The surface this nanobody covers is a stretch of helices on a UrcA family protein from Acetobacteraceae, and the sequence shown may be a single domain of it. The patch has a greasy middle ringed by polar and charged side chains.

Target sequence: MRLPAILLPALLAVAPAAHAQVDASADATVTGGSVPCSELNNRAMEATLVIRQHASVLSPGIDQDSRVQGIVTLGWLDQWAGRLRGMLDVAESIACFDDGDIETYRRALAMATRVANTAREELLRPSRAAAQQQPPRRRY

Starting nanobody: QVQLQESGGGLVQAGGSLRLSCAASGNTISGWVAGWYRQAPGKEREFVAGIFEELTLYADSVKGRFTISRDNAKNTVYLQMNSLKPEDTAVYYCAAPDSRINAFYWGQGTQVTVSS

In silico complex, binder last:
């Protein structure tokens, strides 16, 4: 049994579909391959859930024994937050999504911003091992 | 590594119900995002429902009919599908993201067929 490959086509399909002709009416059929509101909303929900997972990994703090993994997870959090923000910008311009969905997505973005900022600050501090290598103080 | 196994698919008449299960093994998925996707013949795989802690999200086409839930003690995610329609016919896949590499673990899928 094979698990799905890395970088699944579903993650990339949102961008090509977003270049299609858009229709403000959800699920309306149009010539030219518009992205219906329901498809955009499904992609935004997916992004919201993925943001929540990456944020949950980072929010306890950066594991000093795996700082490289923290950097990688932070990169994915930023990337997914960017995708969701882009989808919200399109949704607002074409009047997609109800207010409850928009609120859910905006809360996820606010969380992503807070968690990412805290993680960046934490990664800029010297590690505990480096701090312990300071020269000892001398006494007279 | 995580391995995901779906079960509970089958043939059901329109208006009927099915409950899908997704059992995880090889690692716990407690505290992970988990979701269900489906793919009908000739269509792209589409999001159906997802869960993270108390947050549940549903595709518009299934809201009010499907319910996602999780049993952390059994390391299992469920999809209760009620008021099934012929357009729900698809292979249903369980998925969980791996935040280490920005990829998804996928199960093999389970066929759901809704007859008129």
């Amino acid at each position: 049994m094979r698990l799905p490959a890395i970088l699944l086509p579903a993650l990339l399909a949102v961008a090509p579909a977003a270049h299609a002709q858009v229709d403000a009416s959800a699920d309306a059929t149009v010539t030219g391959g518009s992205v219906p509101c329901s498809e955009l909303n499904n992609r935004a929900m997916e992004a919201t859930l993925v943001i929540r997972q990456h944020a949950s990994v980072l929010s306890p703090g950066i594991d000093q024994d795996s700082r490289v993994q923290g950097i990688v997870t932070l990169g994915w959090l930023d990337q997914w937050a960017g995708r969701l923000r882009g989808m919200l910008d399109v949704a607002e311009s074409i009047a997609c999504f109800d207010d409850g969905d928009i609120e859910t997505y905006r809360r996820a973005l606010a969380m992503a911003t807070r968690v990412a900022n805290t993680a960046r600050e934490e990664l800029l501090r010297p590690s505990r091992a480096a701090a312990q290598q300071q020269p000892p103080r001398r006494r007279y | 590594q995580v391995q995901l196994q779906e079960s509970g698919g089958g043939l059901v008449q329109a208006g009927g119900s099915l409950r899908l299960s997704c059992a995880a093994s090889g690692n716990t998925i407690s505290g992970w995002v988990a979701g269900w996707y489906r793919q009908a013949p000739g269509k792209e795989r589409e999001f159906v429902a997802g869960i993270f802690e108390e947050l549940t999200l549903y595709a518009d086409s299934v809201k009010g009919r499907f319910t996602i839930s999780r049993d952390n003690a059994k390391n299992t995610v469920y999809l209760q599908m009620n008021s099934l329609k012929p357009e729900d016919t698809a292979v249903y896949y369980c998925a969980a993201p791996d935040s280490r590499i920005n990829a998804f673990y996928w199960g093999q899928g389970t066929q759901v067929t809704v007859s008129s």

Numbering ran sequentially along each chain, so binder positions do not follow antibody schemes. On the target, Met45, Thr48, Leu49 and Val50 formed the greasy middle, with Arg52, Gln53, His54 and Ser56 beside it, Glu46 near one edge, and Gln69, Trp76, Trp80 and Asp101 further out. In the starting model, the binder's Phe47, Phe52 and Leu57 lay over much of this patch, Val33 in CDR1 reached Leu49 and Gln53, and CDR3 ran past Gln53 and His54 towards the tryptophans. Nothing was tested at the bench: the structures were computed, and each effect was called from a structure prediction model's score for the interface. The starting design served as the first current lead.

Ser99Thr changed a CDR3 residue whose small side chain had packed against the target's His54. Entry note: the Ser99Thr variant was predicted to bind the target more tightly than the starting design, and it became the current lead. Thr99 kept His54 and added both packing and a hydrogen bond to the target's Gln53. Threonine keeps serine's hydroxyl and adds a methyl group, so the extra contact surface probably helped.

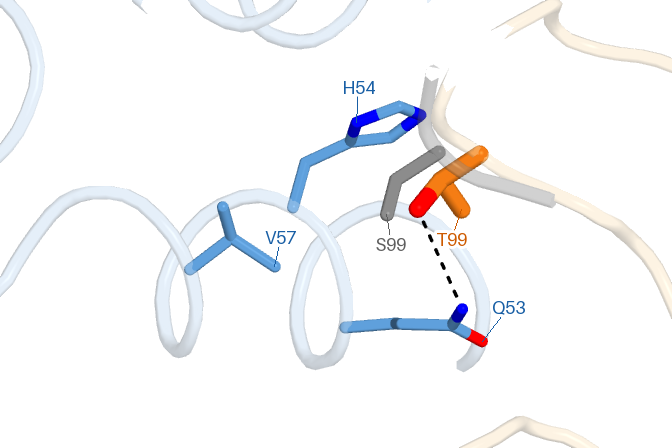
Ser99Thr in close-up, with the old side chain gray, the new one orange and the target's Gln53, His54 and Val57 blue. Here and below, any dashes link polar atoms that lie close in one sampled model; the text counts only contacts that most of the models share.

The next variant paired two CDR2 mutations, Ile51Asn and Phe52Trp. Ile51 had only grazed the target's Leu49, while Phe52 had packed on Arg52, Gln53 and Ser56. This variant was predicted to be no different from the current lead in binding, and the lead was kept. Trp52 held the same three target residues and Asn51 still sat at the edge of Leu49. One large aromatic had replaced another, which may be why little changed, although the pair was not separated.

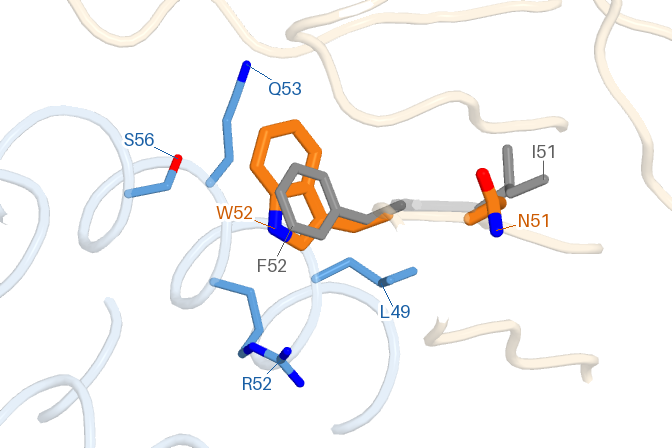
Ile51Asn and Phe52Trp near the target's Leu49, Arg52, Gln53 and Ser56, with the old binder laid onto the new pose.

Gly31Thr put a side chain on a CDR1 residue that had none and that had sat at the margin of the target's Gln53. Relative to the current lead, it was predicted to bind worse, so the lead stood. Thr31 remained marginal to Gln53. Three contacts disappeared elsewhere: the binder's Phe47 with Asn42, Phe52 with Gln53, and Leu55 with Leu49. Their loss may account for the drop, but the contacts do not show why this mutation would cause it.

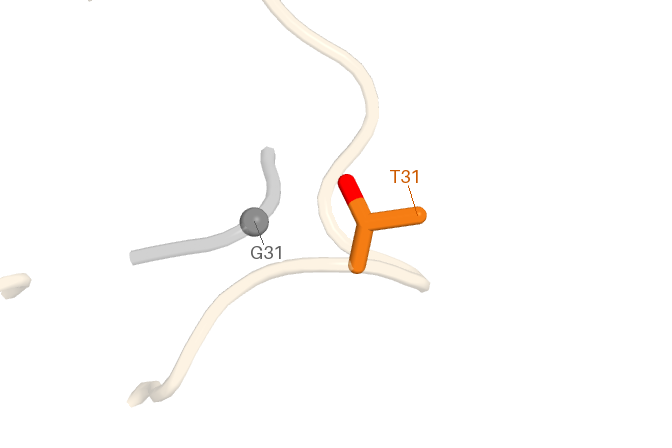
Gly31Thr in CDR1, where no target residue was close enough to be drawn.

Val33Asp altered the CDR1 residue that had packed on the target's Leu49 and Gln53 and hydrogen-bonded to Gln53 through its backbone. Seemingly, the variant's predicted affinity for the target was far lower than the current lead's, and the mutation was dropped. Asp33 formed a salt bridge with the target's Arg52, but both earlier contacts went and the whole pose shifted. A negative charge probably suited the greasy surface of Leu49 poorly, and the new salt bridge did not make up for it.

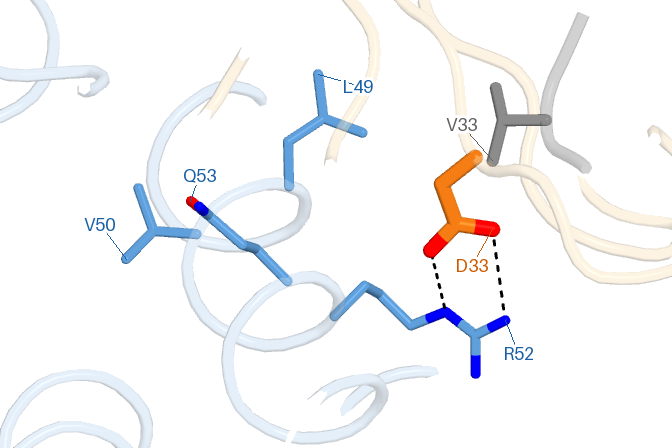
Val33Asp beside the target's Leu49, Val50, Arg52 and Gln53.

Phe52Leu tested the CDR2 aromatic alone, starting again from contacts with the target's Arg52, Gln53 and Ser56. Entry note: the Phe52Leu variant was predicted to bind the target much less tightly than the current lead, which stayed in place. Leu52 packed only on Arg52. Leucine is smaller and lacks the flat ring, so it probably could not cover the same area.

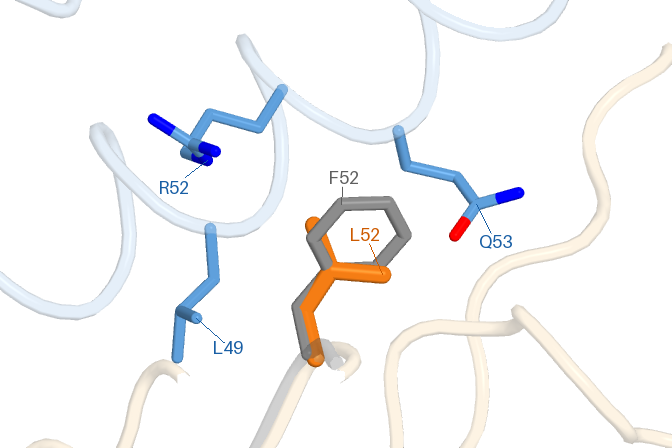
Phe52Leu near the target's Leu49, Arg52 and Gln53, with the old binder laid onto the new pose.

Val33Ile was combined with Ile101Tyr in CDR3. Val33 had the contacts with Leu49 and Gln53 described above, and Ile101 had only skirted the target's Trp76. The double variant was predicted to be a weaker binder than the current lead, which was retained. Ile33 still packed on Leu49 and Gln53 but lost its backbone hydrogen bond to Gln53, while Tyr101 stayed at the fringe of Trp76. The missing hydrogen bond may have contributed, but neither mutation was tested alone.

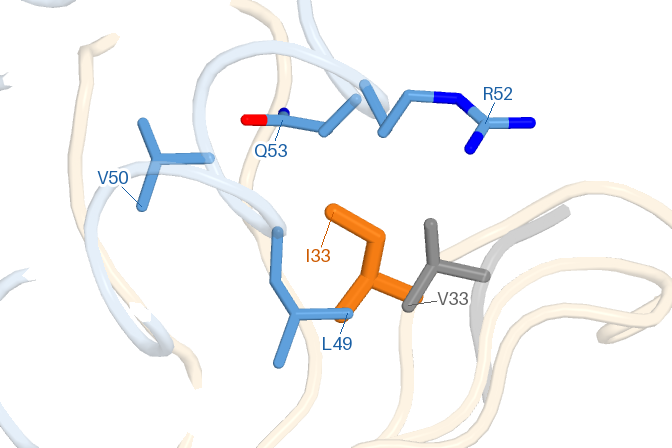
Val33Ile against the target's Leu49, Val50, Arg52 and Gln53.

Leu55Ile, in CDR2, came with Ile101Thr. Leu55 had packed on the target's Leu49 and Arg52, and Ile101 was again marginal to Trp76. Relative to the current lead, the pair was predicted to bind worse and was not carried forward. Ile55 kept Arg52 but lost Leu49, Thr101 only skimmed His54 and Trp76, and the pose shifted. Isoleucine is as greasy as leucine but differently branched, so shape may have mattered, though the blame could not be assigned to either mutation.

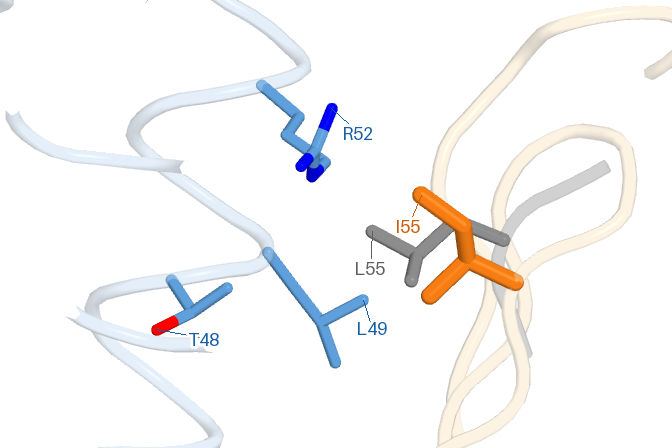
Leu55Ile near the target's Thr48, Leu49 and Arg52.

Glu53Asp and Leu55Tyr changed two CDR2 residues together. In the current lead, Glu53 lay just within reach of the target's Arg52, and Leu55 packed on Leu49 and Arg52. Seemingly, this variant's predicted affinity was far lower than the lead's, and the lead was unchanged. Asp53 made a salt bridge with Arg52, yet Tyr55 left its old partners for the target's Arg107, and the pose moved. The bulkier, more polar tyrosine probably fitted Leu49 badly, but the two mutations were never separated.

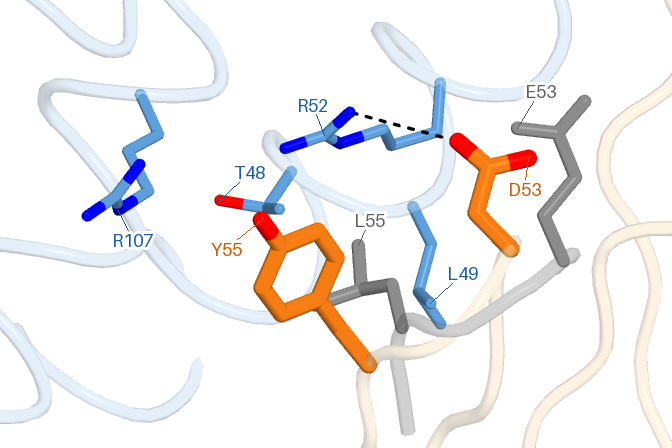
Glu53Asp and Leu55Tyr with the target's Thr48, Leu49, Arg52 and Arg107.

Leu57Lys replaced a CDR2 leucine that had packed on the target's Met45, Thr48 and Leu49. Entry note: the Leu57Lys variant was predicted to bind the target much less tightly than the current lead, and it was set aside. Lys57 touched only Met45, and the pose shifted. A positive charge in a mostly greasy spot was the likely problem.

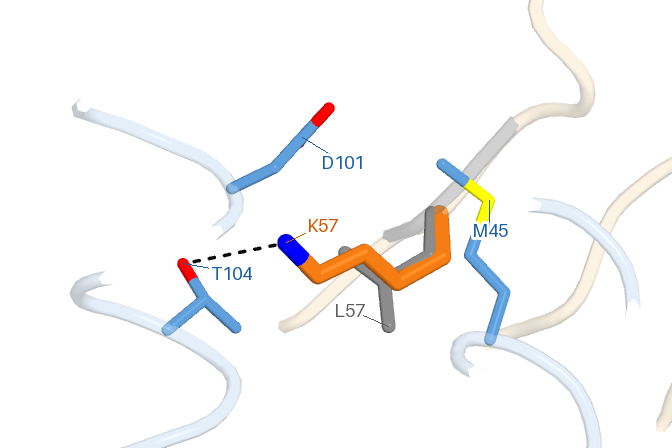
Leu57Lys near the target's Met45, Asp101 and Thr104, with the old binder laid onto the new pose.

Thr28Ser in CDR1 was joined to Pro97Phe in CDR3. Thr28 had no steady contact with the target, and Pro97 only brushed Gln53. The variant was predicted to be a stronger binder than the current lead, and it took over that role with both mutations. Phe97 packed on the target's Val50 and His54 and hydrogen-bonded to Gln53 through its backbone. Thr99 picked up Val57 but gave up its hydrogen bond to Gln53. The large aromatic surface of Phe97 was the likelier source of the gain, since Ser28 still touched nothing, but the pair was not split.

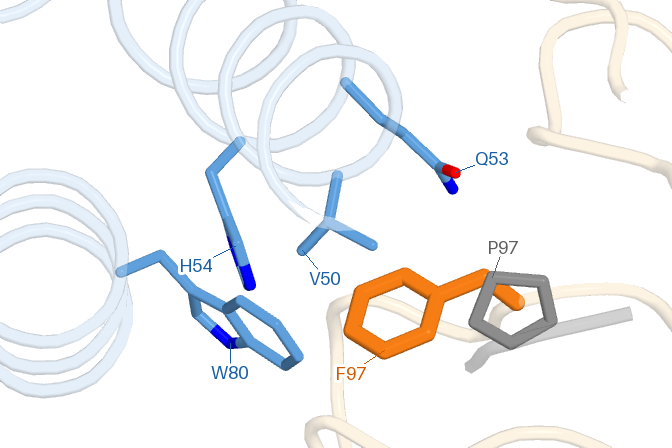
Pro97Phe with the target's Val50, Gln53, His54 and Trp80.

Phe52Leu returned on the new lead, now together with Leu57Tyr. Phe52 had again packed on the target's Arg52, Gln53 and Ser56, and Leu57 on Met45, Thr48 and Leu49. Relative to the current lead, the pair was predicted to bind worse, so neither mutation was kept. Leu52 lost Ser56, while Tyr57 held all three of its partners. The pose shifted, and the binder's Phe47 came away from Leu49. The smaller side chain at position 52 may again have cost contact area, but a contribution from Tyr57 could not be excluded.

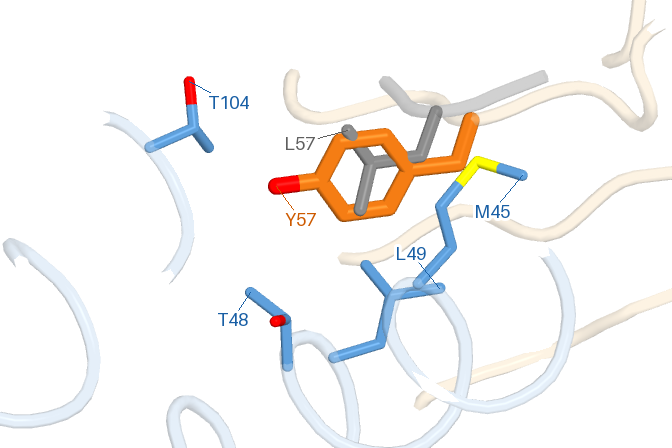
Leu57Tyr with the target's Met45, Thr48, Leu49 and Thr104.

Ala59Glu lay at the end of CDR2, where the alanine had only neared the target's Asn42 and Met45. Seemingly, the variant's predicted affinity was the same as the current lead's, and the lead was left alone. Glu59 packed on Asn42. The polar side chain apparently found an acceptable polar neighbour without adding much.

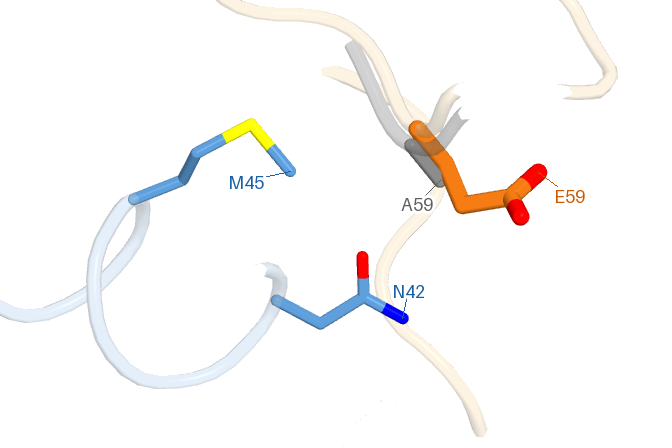
Ala59Glu beside the target's Asn42 and Met45.

Tyr58Thr in CDR2 was made with Arg100Leu in CDR3. Both old residues were peripheral, Tyr58 near the target's Met45 and Arg100 near Gln69. Entry note: this double variant was predicted to bind the target about as tightly as the current lead, which remained in use. Thr58 was still marginal, Leu100 packed on Gln69, and the binder's Asp60 gained a hydrogen bond to Asn41. With so little contact at either site beforehand, there was probably little to lose.

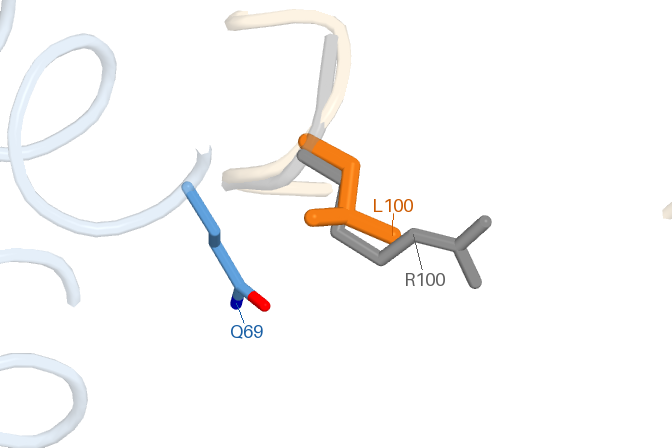
Arg100Leu near the target's Gln69.

Val33Thr revisited the CDR1 residue that packed on the target's Leu49 and Gln53 and bonded to Gln53 through its backbone. The variant was predicted to be no different from the current lead in binding, and the lead did not change. Thr33 still packed on Leu49 and kept the backbone hydrogen bond, while its side chain made new hydrogen bonds to Gln53 and to the backbone of Leu49. Threonine is close to valine in size and carries no charge, which probably explains why it was tolerated.

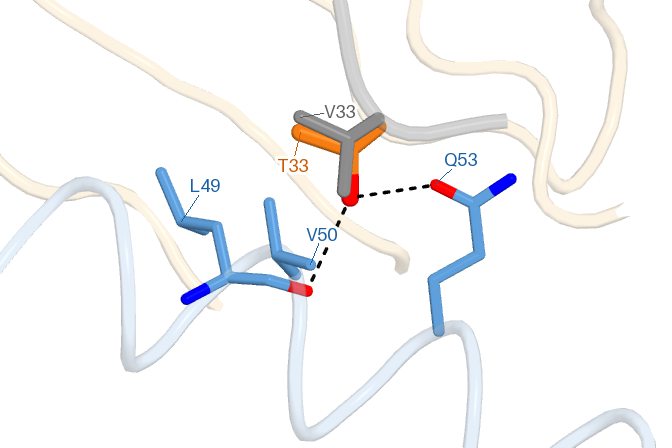
Val33Thr with the target's Leu49, Val50 and Gln53.

Ile51Met was paired with Phe97Arg. Ile51 was marginal to the target's Leu49, whereas Phe97 packed on Val50 and His54 and hydrogen-bonded to Gln53 through its backbone. Relative to the current lead, the pair was predicted to bind far worse, and it was rejected. Arg97 kept Val50 and the backbone hydrogen bond but lost His54. Val33's backbone bond to Gln53 and a hydrogen bond from the binder's Asn102 to His54 also vanished. Swapping an aromatic for a charged chain was the likely cause, although Met51 was changed at the same time.

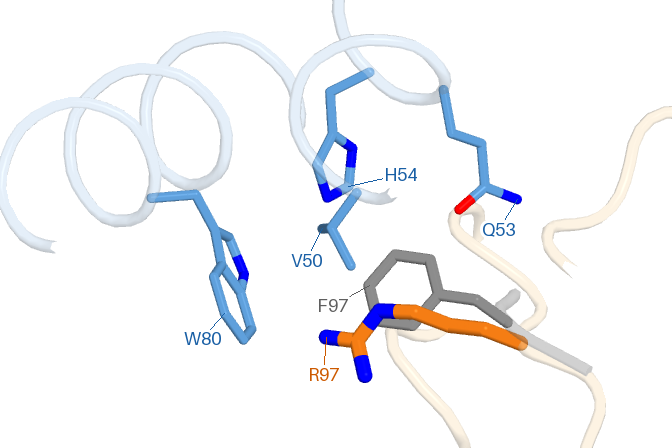
Phe97Arg with the target's Val50, Gln53, His54 and Trp80.

The best design overall was therefore the lead carrying Ser99Thr, Thr28Ser and Pro97Phe, predicted to bind far better than the starting nanobody.

Final design: QVQLQESGGGLVQAGGSLRLSCAASGNSISGWVAGWYRQAPGKEREFVAGIFEELTLYADSVKGRFTISRDNAKNTVYLQMNSLKPEDTAVYYCAAFDTRINAFYWGQGTQVTVSS

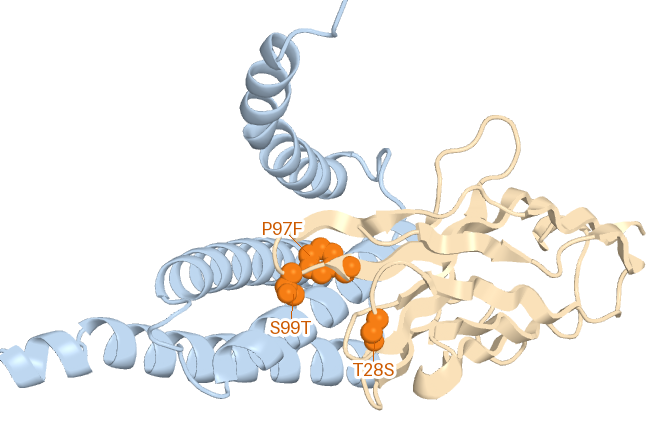
The whole final complex, with the target pale blue, the binder pale orange and the side chains that differ from the start shown as orange spheres.

The predictions favored a binder that laid greasy side chains over the target's Met45, Leu49 and Val50 and kept polar contacts at the rim. Position 52 wanted a large aromatic: Phe served, Trp was tolerated in a pair, and Leu lost ground both alone and in a pair. Position 57 favored Leu; Lys was strongly disfavored, and Tyr did poorly only in company with Leu52. Position 33 accepted Val or Thr, but not Asp, while Ile remained uncertain. Leu was the best residue seen at position 55, though Ile and Tyr were each tried only alongside another mutation.

In CDR3, Thr was preferred to Ser at position 99, and Phe looked better than Pro or Arg at position 97, with the caveat that both comparisons at 97 involved a second mutation. Gly31 was best left without a side chain. Positions 58, 59 and 100, at the edge, tolerated change but offered no clear gain. The main thing to avoid was a charge set against the greasy middle. Acidic residues could pair with the target's Arg52, as Glu53 and Glu54 did in the final model, but a new salt bridge there did not rescue a variant that had lost its packing.